# Mutations in a minibinder against Group-specific protein

Target, Group-specific protein: METQMRNYGIIDREGRHLLELEIDNEIKVMAIFSEIEDANRVLYKYDFDKQGFRVIELQPLEKKL

Starting binder: PPINLRFHFEFLLPELRKNMSKKETKRLLRRIRRAFKKAMKEFKEAGVNNPIFIVTIKSTGGSLILSEESFDDFEDFLKSQ

This is the structural model for those sequences.
Amino acid sequence: METQMRNYGIIDREGRHLLELEIDNEIKVMAIFSEIEDANRVLYKYDFDKQGFRVIELQPLEKKL
Amino acid sequence: PPINLRFHFEFLLPELRKNMSKKETKRLLRRIRRAFKKAMKEFKEAGVNNPIFIVTIKSTGGSLILSEESFDDFEDFLKSQ
């Protein structure tokens, strides 16, 4: 079966920047979800929707060689 | 086909070492491990089971992809350093 996996992210209102969590002064973390329901859970649990963020479907990740 | 962390990590390691010694690299990998575990704990408490994390190093712009599926390979790689 050649079905492409769908990935979702959380993006700002302008559609320019995916949500990144700054863990410390050197490390940022961005979450990618395989299910839209998981992206929505994070969006609403942490009030990111009230900060203007929204869920978006992402292009499939490409394998690096 | 799923992303293989070992392949991904071997490709990324030379890029990470461009500006860092072996010792600094291992220290950074341990910080990444800590960051991943913290983020995974938060998301599991939110009911998210399988997030994929893209972890970015601000000073180099380099990144790597981690998930619960690939984390054991990451741990093995870290121990081998």

All structures and effects on binding described here were computed predictions, and none was measured.

1. V55G/K58Y/S59E changed the binder's strand and the following loop. V55 had grazed target I27, K28 and V29, K58 had formed a salt bridge with target E22, and both K58 and S59 had hydrogen-bonded to target E26. Under these mutations, the interface was predicted to become far weaker. No reliable pose emerged. Glycine may have destabilized the strand, and glutamate may have repelled target E26.

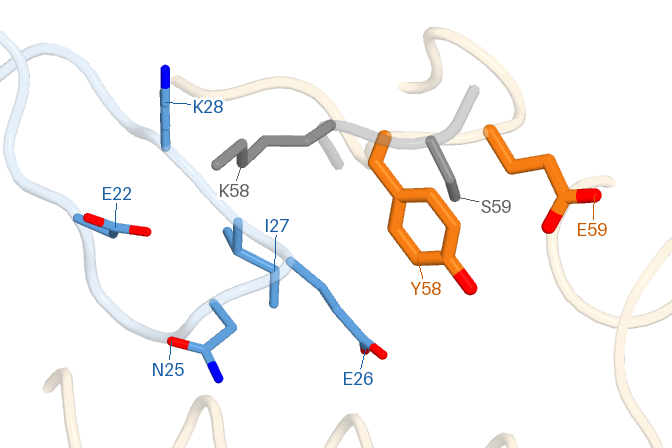
K58Y and S59E near target E22, E26 and K28, with old side chains gray, new ones orange and target residues blue. Only one of the repeated predictions is pictured each time, with dashes for its possible hydrogen bonds; only those that persist from model to model count as bonds in the text.

2. A35R/G47R/F53S replaced A35, which had rested against target I23, G47, which had brushed target D38 and R41, and F53, which had covered target V29 and A31. The predicted result was a large loss of binding. The binder could not be placed confidently, perhaps because polar side chains suited these hydrophobic contacts poorly.

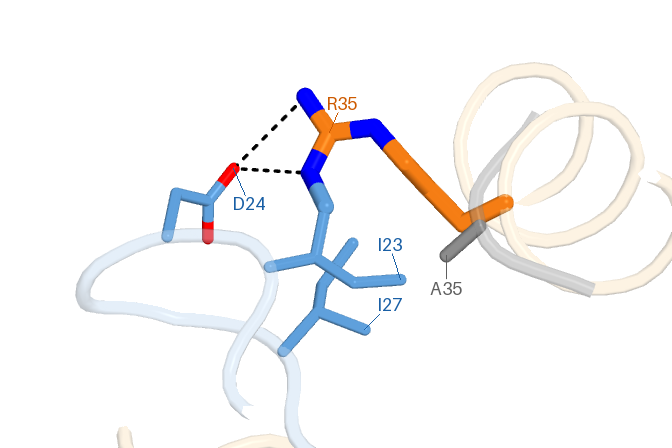
A35R with target I23, D24 and I27.

3. R31Q/E42L/A46W altered the binder's second helix. R31 had formed a salt bridge with target D24 and a hydrogen bond with target N25, E42 had hydrogen-bonded to target Y46, and A46 had touched target K45. Engineered into the running best, the mutations loosened predicted binding. Q31 met target E26 and I27, and W46 reached target L21, V42 and Y46, hydrogen-bonding to the last. These gains apparently did not offset the lost polar contacts.

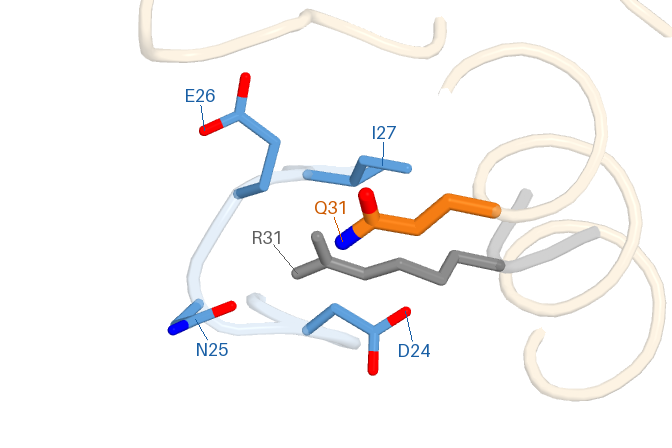
R31Q with target D24, N25, E26 and I27.

4. F11Q/V55H/K58H replaced F11, which had leaned on target K64 from the first helix, along with the lightly engaged V55 and salt-bridging K58. With these in place, modelled binding was far weaker than for the running best. H55 hydrogen-bonded to the backbone of target K28, but binder T56 lost its own bond there, and Q11 and H58 held no lasting contacts. Disturbed pairing of the binder and target strands was a likely cause.

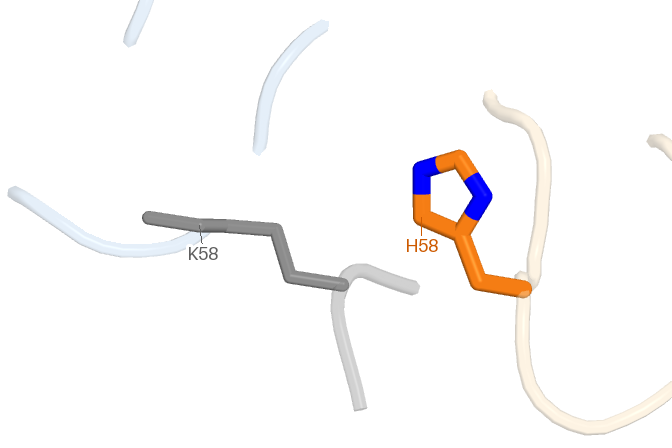
K58H, with the earlier binder laid onto the new pose.

5. F11W/F43W/V48Y enlarged F11, beside target K64, the second helix's F43, nestled against target A31, F33 and V42, and the loop's V48, against target F33 and D38. Binding of this variant was expected to decrease sharply relative to the running best. Its pose was uncertain, but the larger rings may have crowded the surface around target F33.

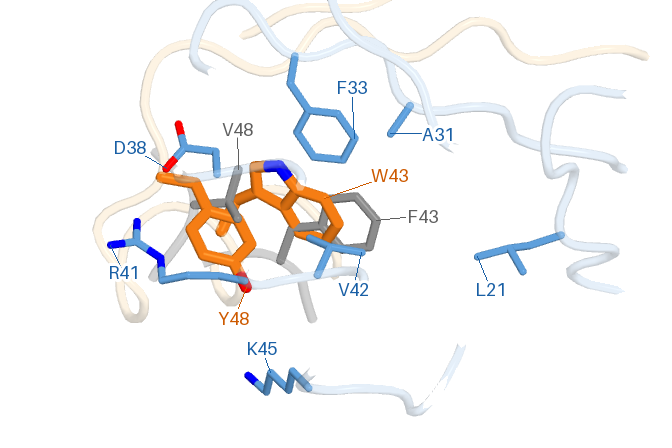
V48Y and F43W with target A31, F33, D38 and V42.

6. I32T/F43E/S59D changed I32, which had skimmed target I27, F43 on its hydrophobic patch, and S59, bonded to target E26. In the prediction, this form performed far worse than the running best. No dependable pose was found. Placing one carboxylate in a nonpolar patch and another beside a glutamate was plausibly costly.

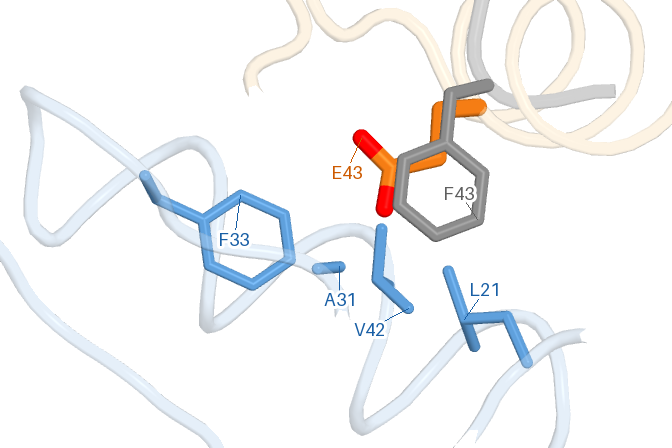
F43E with target L21, A31, F33 and V42.

7. F11W/R31H/E45A replaced F11 at target K64, R31 at target D24, and E45, which had only grazed target K45. Under these mutations, the predicted interface became neither stronger nor weaker, and they were not kept. H31 hydrogen-bonded to target D24 and touched target I27, while W11 and A45 made no steady contact. The salt bridge to target D24 thus seemed replaceable.

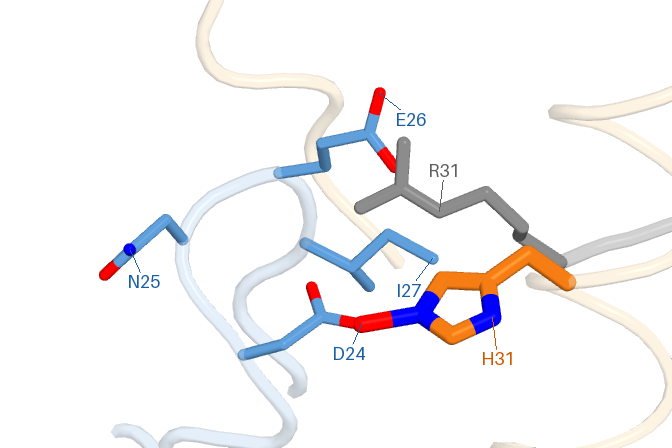
R31H with target D24, N25, E26 and I27.

8. R31L/P51E/I54W changed the salt-bridging R31, P51 at the fringe of target I32, and strand residue I54, which had paired with target M30 and lain across target M30 and I32. The computed result was a large loss of binding. Without a trustworthy pose, excess bulk on the strand and the missing partner for target D24 remained only possible explanations.

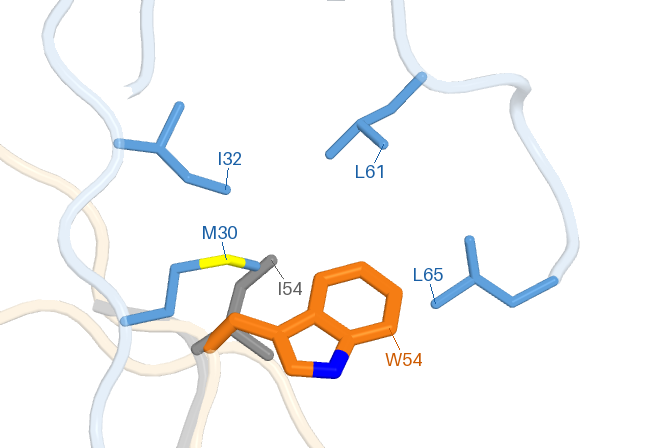
I54W with target M30, I32, L61 and L65.

9. A39R/V48L/I52V replaced A39, marginally touching target V29, V48 against target F33 and D38, and I52, backbone-paired with target I32. Built into the running best, the mutations were predicted to loosen binding. V52 kept the pairing and L48 also reached target R41 and V42, but binder E42 lost its bond to target Y46. R39 only brushed target L21 and E22, and its bulk may have shifted the helix.

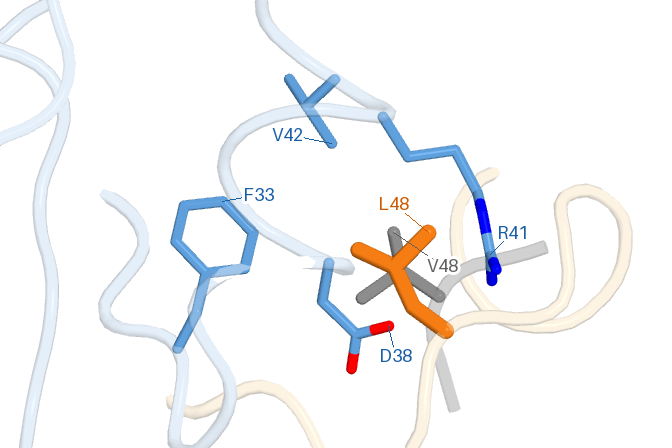
V48L with target F33, D38, R41 and V42.

10. I3V/E42H/S59T changed I3, which had grazed target L61, and the residues hydrogen-bonded to target Y46 and E26. With these in place, predicted binding was weaker than for the running best. V3 held no contact, H42 made a backbone hydrogen bond with target Y46, and T59 merely rested on target E26. The loss of the serine's hydrogen bonds may have contributed.

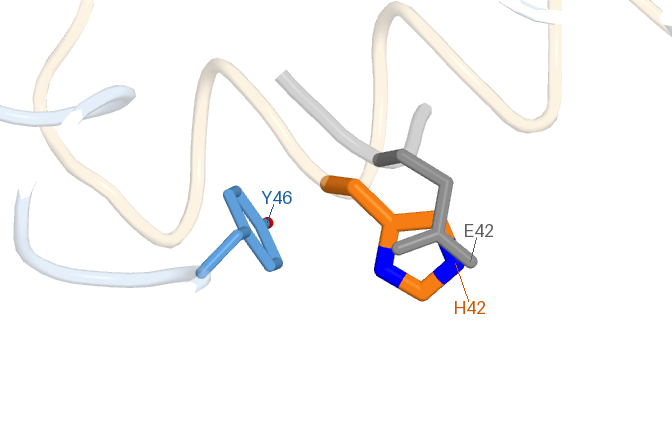
E42H with target Y46.

11. R31L/F43L/V55R replaced R31 at target D24, F43 on the hydrophobic patch, and V55 near target I27 and V29. This variant's binding was expected to fall far below that of the running best. It had no convincing pose. A lost salt bridge, a less filled patch and a charge beside nonpolar residues could each have hurt.

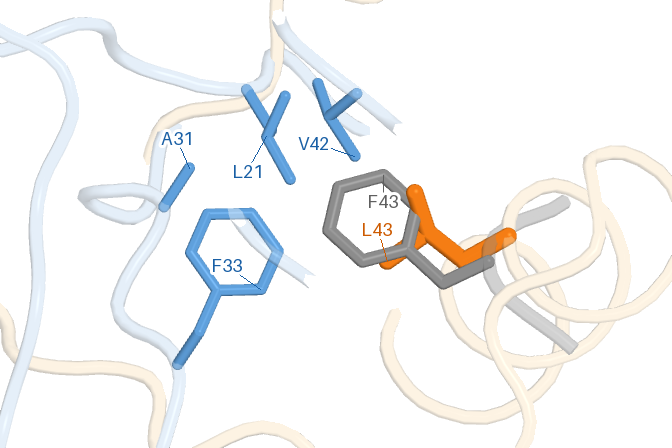
F43L with target L21, A31, F33 and V42.

12. I3L/R6S/I57V changed I3 near target L61, R6, which had no steady target contact, and I57, which had lain against target E26. This form was predicted to perform better than the running best, and replaced it. L3 brushed target Q59 and L61, S6 stayed free, V57 kept its contact, and binder A35 gained packing against target I27. These small changes did not clearly explain the gain.

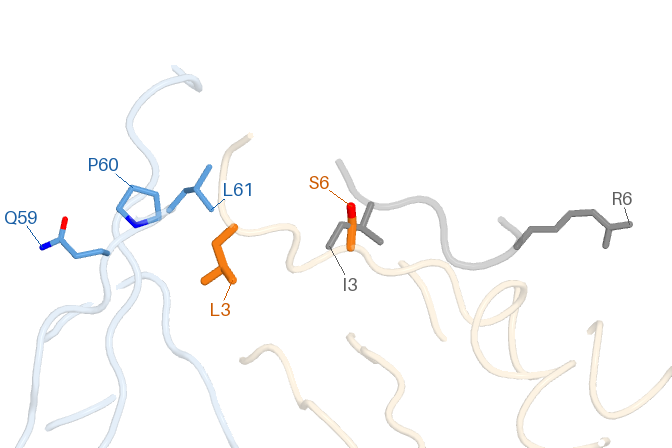
I3L and R6S with target Q59, P60 and L61, the earlier binder laid onto the new pose.

13. F43L/I54V/K58L was made on design 12, where F43 touched target L21 as well as A31, F33 and V42, I54 covered target M30 and I32, and K58 bridged to target E22. Under these mutations, the modelled interface became weaker. V54 kept its contacts, but L43 reached only target V42, and L58 retained its backbone bond without the salt bridge. Positions 43 and 58 were therefore the likelier causes.

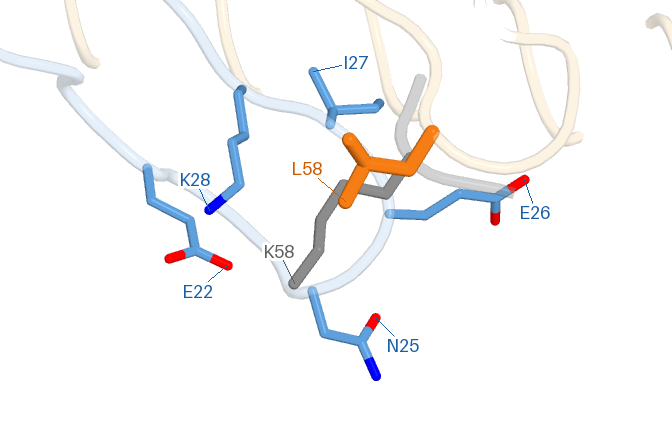
K58L with target E22, E26 and K28.

14. I32V/I52D/I54V altered binder I32, at the edge of target I27, and the strand residues paired with target I32 and M30. The prediction for binding was a loss. The pairing survived and V32 settled against target I27, so the contacts did not explain it. Aspartate's low preference for strands may have mattered.

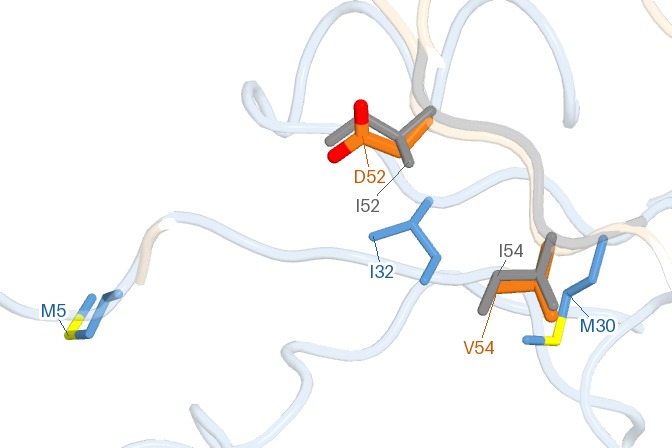
I54V and I52D with target M5, M30 and I32.

15. L5F/A39V/V55I enlarged L5, which had touched target I32 from the first helix, and A39 and V55, both just reaching target V29. Engineered into the running best, the mutations tightened predicted binding and were carried forward. F5 lay against target L61, I55 pressed on target V29, and V39 skimmed target I23 and V29. Fuller hydrophobic packing probably helped, though no single mutation could be credited.

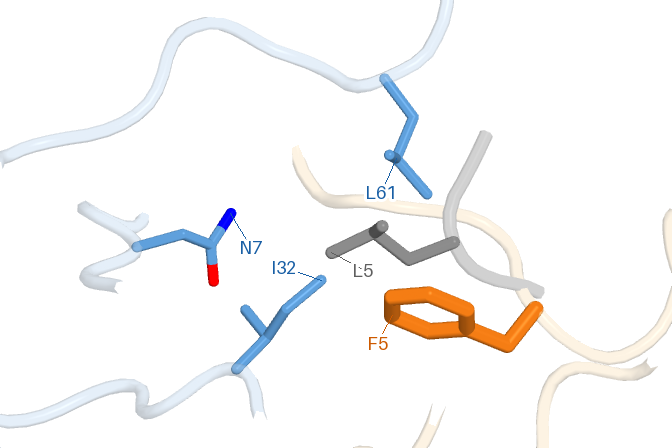
L5F with target N7, I32 and L61.

16. F7L/F43Q/K58A, made on design 15, replaced F7, by then without a steady contact, F43 on the patch, and K58 at target E22, E26 and K28. With these in place, computed binding was far weaker than for the running best. Q43 touched only target F33, A58 held only target E26, and binder E42 lost its bond to target Y46. Thinner packing and the missing salt bridge probably compounded each other.

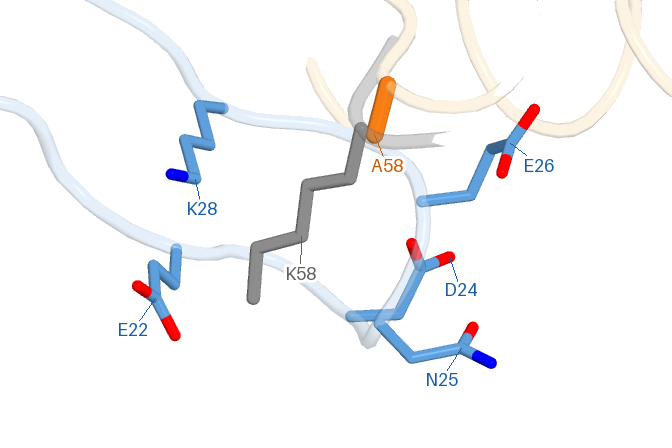
K58A with target E22, E26 and K28.

17. P1S/R31E/F43L changed the free terminal P1, R31 at target D24 and N25, and F43 on the patch. Binding of this variant was expected to decrease relative to the running best. E31 scarcely reached target E26, L43 only grazed the patch, and binder T56, V57 and S59 each lost contacts. Repulsion from the acidic target loop and an underfilled patch were plausible reasons.

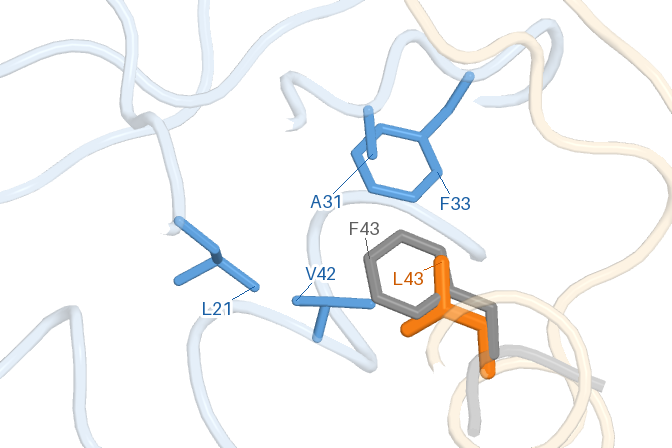
F43L beside target L21, A31, F33 and V42.

Design 15 was the best overall, carrying I3L/L5F/R6S/A39V/V55I/I57V. It was predicted to bind far better than the starting binder, with a confidently modelled interface.

Final binder: PPLNFSFHFEFLLPELRKNMSKKETKRLLRRIRRAFKKVMKEFKEAGVNNPIFIITVKSTGGSLILSEESFDDFEDFLKSQ

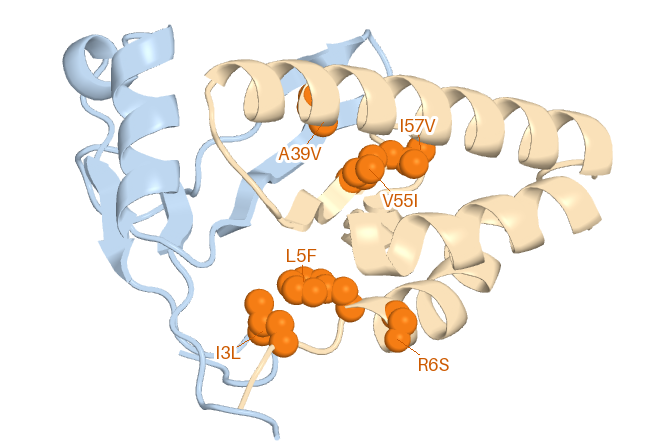
The final complex, with the target pale blue, the binder pale orange and side chains that differ from the start as orange spheres.

The predictions favored a binder whose residues 52 to 58 paired, backbone to backbone, with target E26 to I32. Hydrophobic F53, I54 and I55 covered target V29 to I32. At the end of this stretch, a lysine at 58 suited target E22 and a serine at 59 suited target E26.

On the binder's second helix, they favored phenylalanine at 43 against target L21, A31, F33 and V42, supported by V48 in the next loop and by E42 bonding to target Y46. Position 31 suited a hydrogen-bond donor to target D24, either arginine or histidine. Modest hydrophobic enlargement at binder positions 5, 39 and 55 was favored as a set, and L3 and F5 ended up against target L61.

Every design that replaced F43 or K58 fared worse, although other mutations always came along. With the same caveat, the predictions argued against acidic residues at binder positions 31 and 59, polar or charged residues on the hydrophobic contacts, glycine or aspartate in the strand, and larger aromatic side chains at 43, 48 and 54.